# Designing a minibinder against V-type ATP synthase subunit F

The binder covers a largely hydrophobic surface of bacterial V-type ATP synthase subunit F, where exposed strands lie between helices and loops bearing charged residues. All structures and outcomes here are computed predictions, with no affinity measurements behind them.

Target sequence: MKFFCIADEDTVRGFRLAGVAGEAAAAAGEASRLLEKVMNEPDCAIVILTSTVADLIRDRVEELRLERDCPLIVEIPGPEGRAAGTRSLRDFVQEAVGIRLGQSEGP

Starting binder, 87 residues in three helices: MSEKEKKEIEKAKEKQMKRIEKLMKRAEKLMKKKPARKVAKKLKGYLEVHQWLLKILQGKEYIDFAKENVDILEEGIDELEKKAENN

At the start, binder helix 2 crosses the target's strands at F3, I46 and L72 to V74. Helix 3 runs past target P77 and along T86 to V97, while helix 1 meets acidic target residues, including D59 and E67. Each step mutates the template, meaning the best binder so far, and is judged against it.

## The binder's tail and the turn into helix 3

Consider N87Q. Does it raise, lower or preserve predicted binding? It preserves it, and the template stays as it is. Neither amide makes steady contact with the target from the binder's C-terminus. Contacts appear elsewhere, including a salt bridge from binder K38 to target D69, but bring no clear benefit.

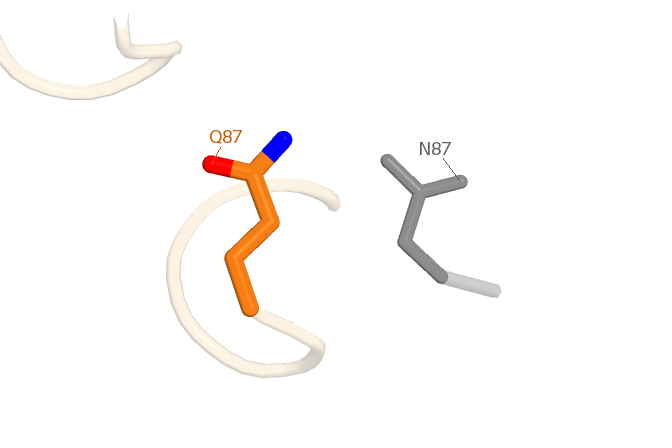
N87Q, with the old side chain in gray overlaid on the new in orange; target residues, blue in close-ups, are too distant to appear. Dashes in these pictures mark polar contacts in a single prediction; the text counts only contacts that most of the models share.

Is the computed effect of E61A on affinity enhancing, neutral or detrimental? Enhancing, and A61 joins the template. The glutamate, early in helix 3, rests against target P77, whereas alanine has no steady partner. The binder shifts, bringing its V39, Y46 and I56 onto target A96, L89 and F15, respectively, while giving up other packing. The benefit may come from this reseating.

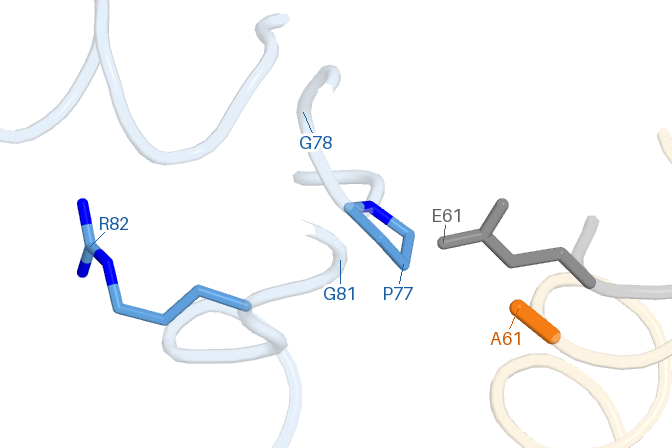
E61A beside target P77, G78, G81 and R82.

Does L57G make the modelled association less stable? Yes, so the template keeps leucine. From the loop after helix 2, L57 covers target F15; with glycine, the binder cannot be placed reliably. Lost hydrophobic contact and a floppier loop are both plausible causes.

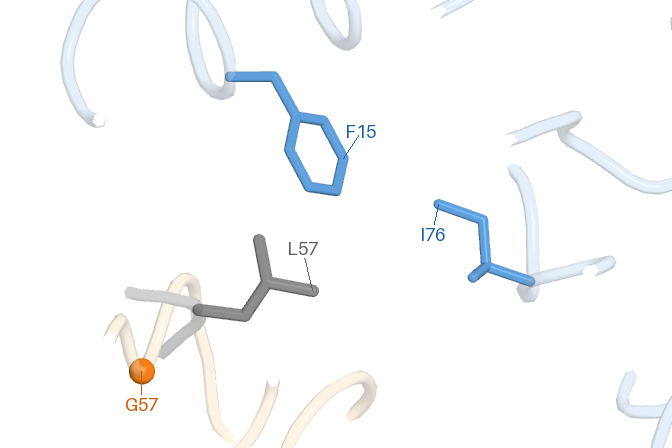
L57G with target F15 and I76.

What does Y62W do to predicted binding? It strengthens it, and W62 is carried forward. This helix 3 position trades contact with target P77 for I76, and binder Y46 regains a hydrogen bond to the backbone of target I73. The larger ring may fit this nonpolar patch better.

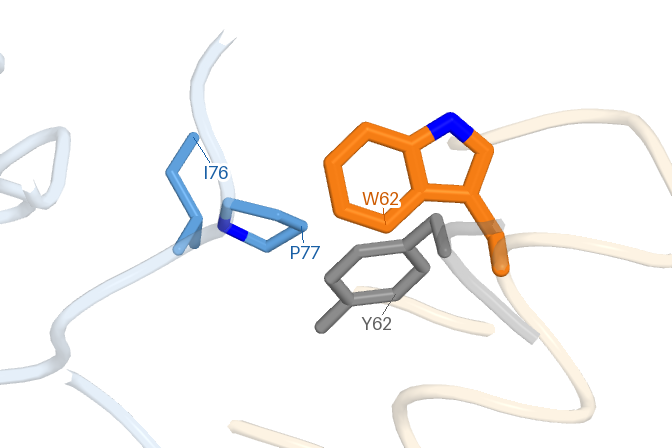
Y62W with target I76 and P77.

## The strand edge and its neighboring loops

Would I welcome or regret ordering Y46W? Probably regret it, since predicted binding gets far worse, and Y46 stays. This helix 2 tyrosine lies against target L72, I73 and F92 and hydrogen-bonds to target R65 and the I73 backbone. Tryptophan yields no dependable model of the complex. It is bulkier and lacks the hydroxyl, so it likely cannot reproduce that fit.

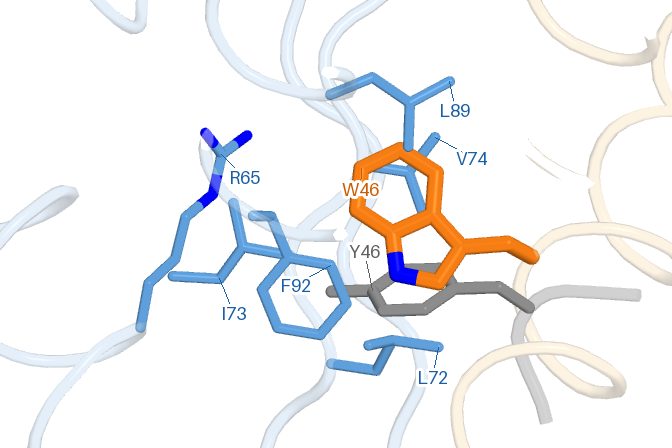
Y46W among target R65, L72, I73, V74, L89 and F92.

Consider F65Q+N69D. Does expected affinity rise, fall or hold? It rises, and both helix 3 mutations enter the template. Binder F65 touches target I76 and P77; glutamine keeps the P77 contact and hydrogen-bonds to the backbone of target E75. At binder position 69, aspartate retains the contact with target L89 and adds a hydrogen bond to T86. Polar partners seem to suit this edge, though neither mutation can be credited alone.

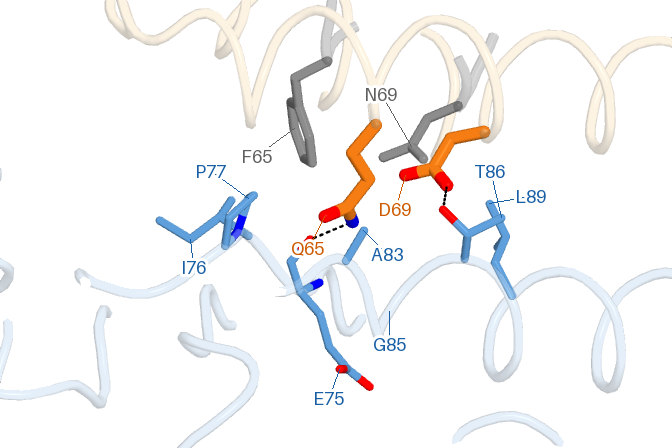
F65Q+N69D near target E75, I76, P77, T86 and L89.

How should K42R be classified for predicted affinity: enhancing, neutral or detrimental? Strongly detrimental, so lysine remains. From helix 2, K42 hydrogen-bonds to the backbone of target R65 and R68 and lies against target D69, L72 and F92. Arginine keeps those bonds and adds a salt bridge to target D69, but leaves L72. Binder D69 and L73 also lose their respective links to target T86 and L89, suggesting that the broader charged group disturbs the overall fit.

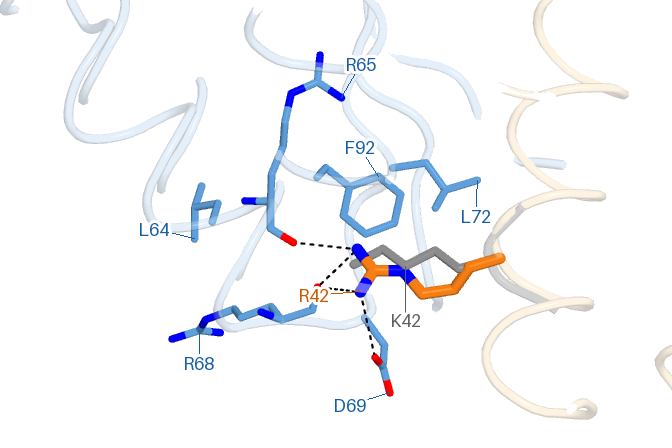
K42R with target R65, R68, D69, L72 and F92.

Does E68P make the computed complex less stable? Yes, much less, and it is dropped. Both residues only graze target T86, but proline lacks the backbone hydrogen a helix needs and probably distorts helix 3. Consistent with that, binder A61 loses a contact it has acquired with target P77, and binder Q65 loses its bond to target E75.

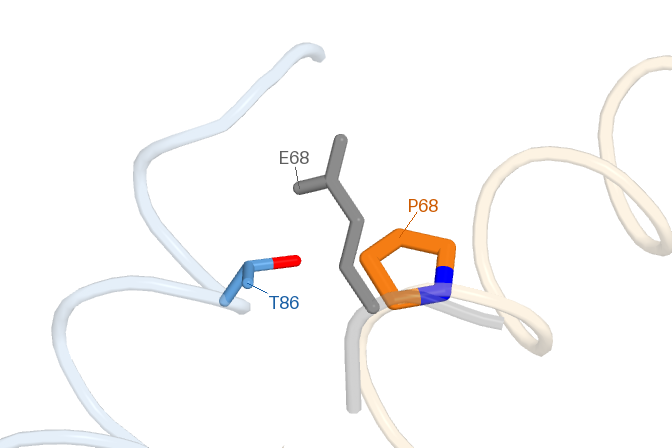
E68P beside target T86.

## The strand face and its rim

What does V49A do to modelled binding? It strengthens it, and A49 joins the template. In helix 2, valine touches target I46 and V74, while alanine reaches only I46. However, binder L53 now settles onto target I48 and V74. The smaller side chain may let the helix sit more snugly on the strands.

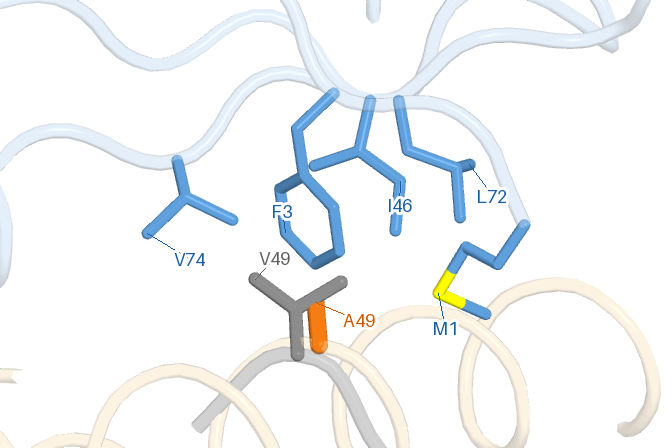
V49A facing target M1, F3, I46, L72 and V74.

Is W62V an order I would be glad or sorry to place? Likely sorry, as predicted binding falls sharply, and W62 stays. In this template, tryptophan spans target I76 and P77, while valine holds neither. New polar contacts with target R82 and T86 apparently cannot replace the ring's coverage.

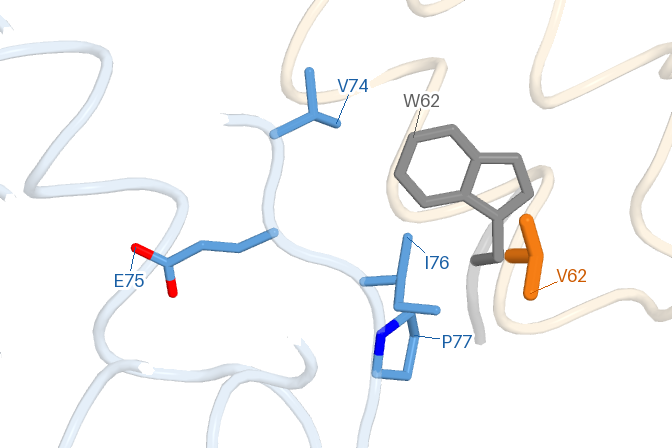
W62V alongside target V74, E75, I76 and P77.

Consider K42Y. Does it raise, lower or preserve computed binding? It lowers it greatly, and the template is unchanged. Of lysine's contacts, tyrosine retains only target F92, losing the backbone bonds to R65 and R68. Together with the arginine result, this suggests that the site needs both lysine's slender chain and its hydrogen-bonding tip.

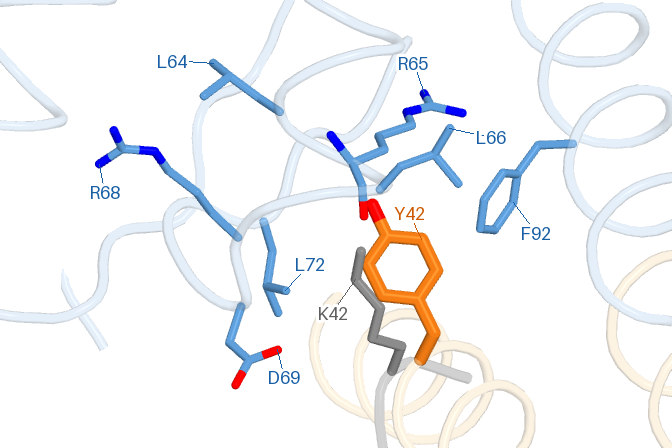
K42Y among target R65, R68, D69, L72 and F92.

Is G45L+E48M enhancing, neutral or detrimental to expected affinity? Detrimental, so neither helix 2 mutation is kept. Leucine packs against target L72, which glycine only brushes, and methionine touches target M1 as glutamate does. Binder L43 gains target V93, but binder Y46 loses its packing against target I73. Added bulk may displace the tyrosine, though the two mutations' effects cannot be separated.

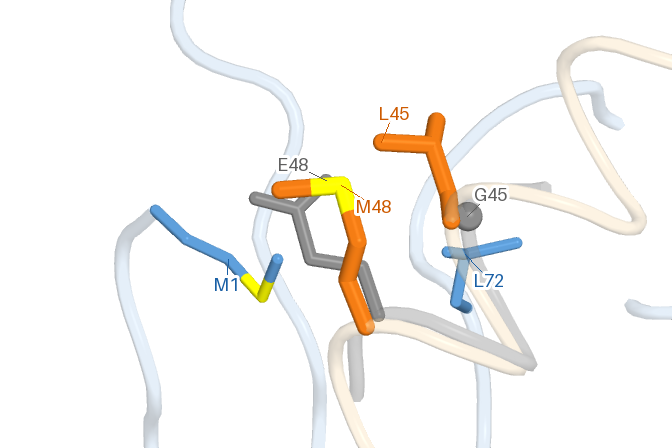
G45L+E48M with target M1 and L72.

Does Y46W, on the present template, make the predicted association less stable? Yes, by a large margin, so tyrosine stays. Tryptophan lies against target L89, F92 and V93, giving up tyrosine's packing along L72 to V74 and its hydrogen bonds to R65 and I73. Contact with the target's helix seems a poor substitute for a grip on the strand.

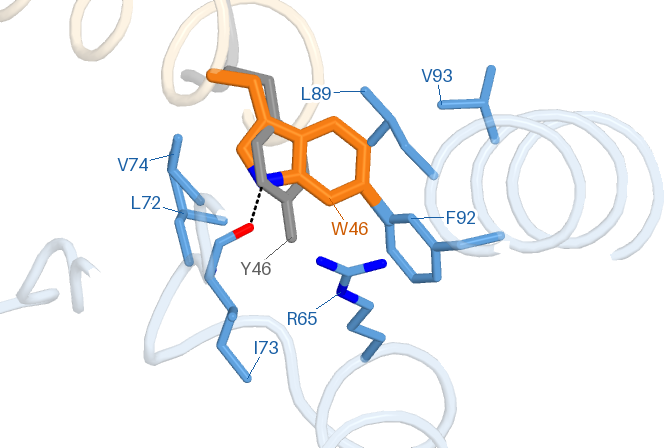
Y46W with target R65, L72 to V74, L89, F92 and V93.

What does W62Y do to computed binding? It weakens it, so the reversal is discarded. Both rings touch target I76 and P77, but with tyrosine, binder L53 leaves target V74 and binder Q65 switches its hydrogen bond from target E75 to T86. Tryptophan's advantage may lie partly in how it positions its neighbors.

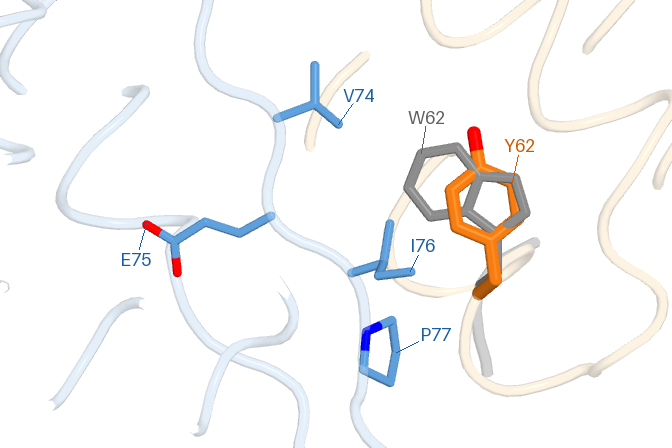
W62Y beside target V74 to P77.

Would ordering H50M please or disappoint me? It would probably disappoint, because predicted binding is far worse, and H50 is retained. The helix 2 histidine rests on target V74, while the methionine variant has no trustworthy bound arrangement. The ring's shape or polarity may matter, but that contact alone does not explain so large a loss.

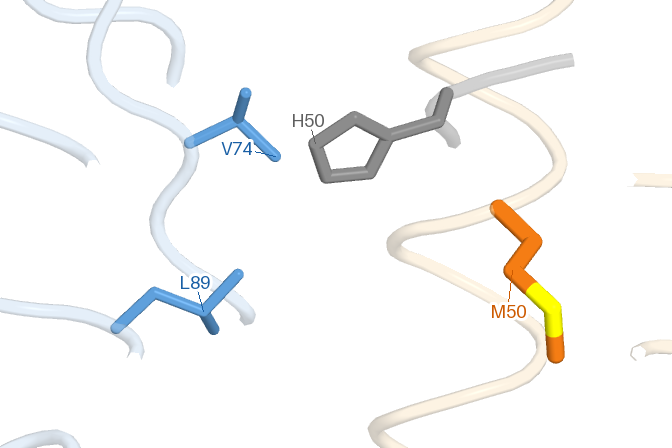
H50M overlaid on the template's pose, with target V74 and L89.

Consider A49W+G76E. Does modelled binding rise, fall or hold? It falls steeply, and both mutations are set aside. Binder A49 sits against target I46, and binder G76, in helix 3, skims target V93 and V97. The variant finds no convincing placement. Tryptophan could crowd the strands, and glutamate could put a charge against nonpolar side chains; either or both may be responsible.

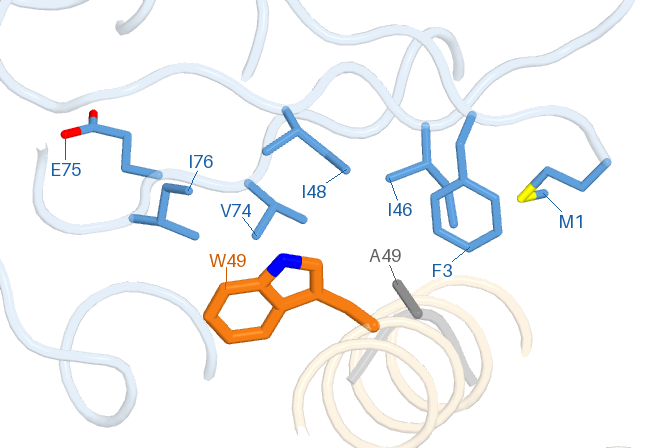
A49W with nearby target residues, including F3, I46, I48 and V74.

How does Y46M+I56M classify for predicted affinity: enhancing, neutral or detrimental? Neutral, so the template stands. Binder M46 keeps target L89 and F92 but loses tyrosine's strand contacts and hydrogen bonds. At the end of helix 2, I56 only brushes target F15 and V20, whereas M56 reaches target A18. That gain may offset a loss, or flexible methionine may simply be tolerated where tryptophan is not. In this pairing, the tyrosine's hydrogen bonds appear dispensable.

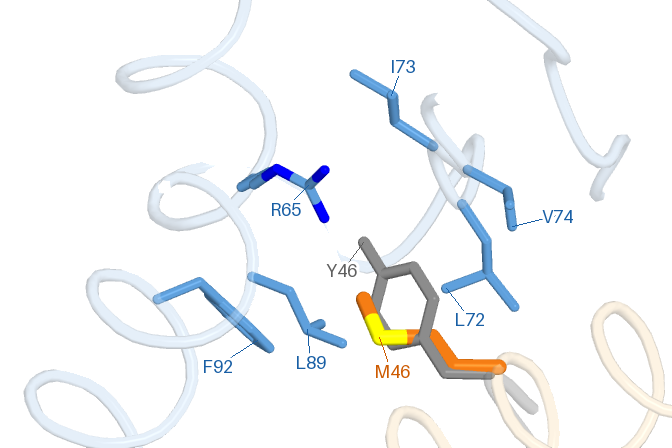
Y46M among target R65, L72, I73, V74, L89 and F92.

Does A49L make the modelled association less stable? Yes, far less, and alanine stays. Leucine adds target F3 and V74 to alanine's I46 contact, yet binder Y46 loses packing on target I73 and V74, and binder E48 leaves target M1. As the comparison with valine also suggests, bulk here probably props helix 2 away from the strands.

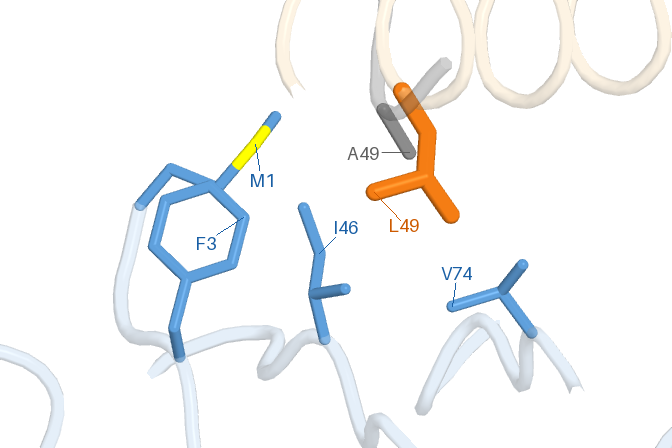
A49L facing target M1, F3, I46 and V74.

## The whole interface

The best design carries V49A+E61A+Y62W+F65Q+N69D. It is predicted to bind far better than the start, through a confidently modelled interface built on helices 2 and 3.

Final sequence: MSEKEKKEIEKAKEKQMKRIEKLMKRAEKLMKKKPARKVAKKLKGYLEAHQWLLKILQGKAWIDQAKEDVDILEEGIDELEKKAENN

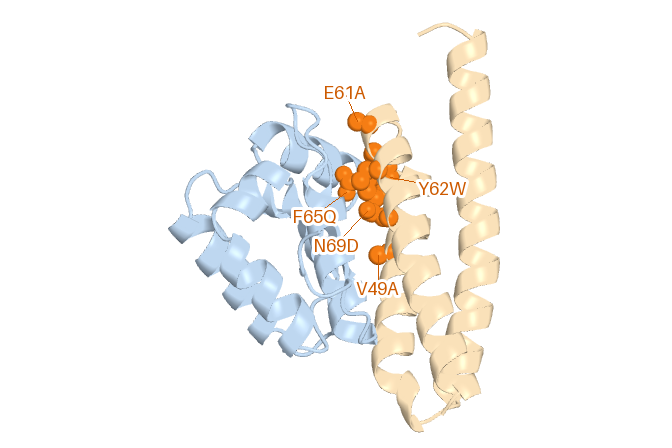
The final complex, with the target pale blue, the binder pale orange and side chains that differ from the start as orange spheres.

Along binder helix 2, the predictions favor lysine at 42 for the backbone of target R65 and R68, tyrosine at 46 for the strand edge, and histidine at 50 against target V74. Methionine at 46 is tolerated alongside I56M. They favor a small alanine at 49, with binder L53 and L57 covering the hydrophobic patch around target F15.

Along helix 3, they favor alanine at 61, a broad tryptophan at 62 over target I76 and P77, and the polar pair Q65 and D69 for the target's E75 backbone and T86. Binder I72, L73 and L80, never varied here, cover the target helix from L89 to V97.

The predictions argue against bulk at binder position 49, tryptophan at 46, arginine or tyrosine at 42, methionine at 50, smaller residues at 62, glycine at 57 and proline within helix 3. On this surface, they tend to favor a side chain that lets its neighbors stay seated over one that merely adds contacts of its own.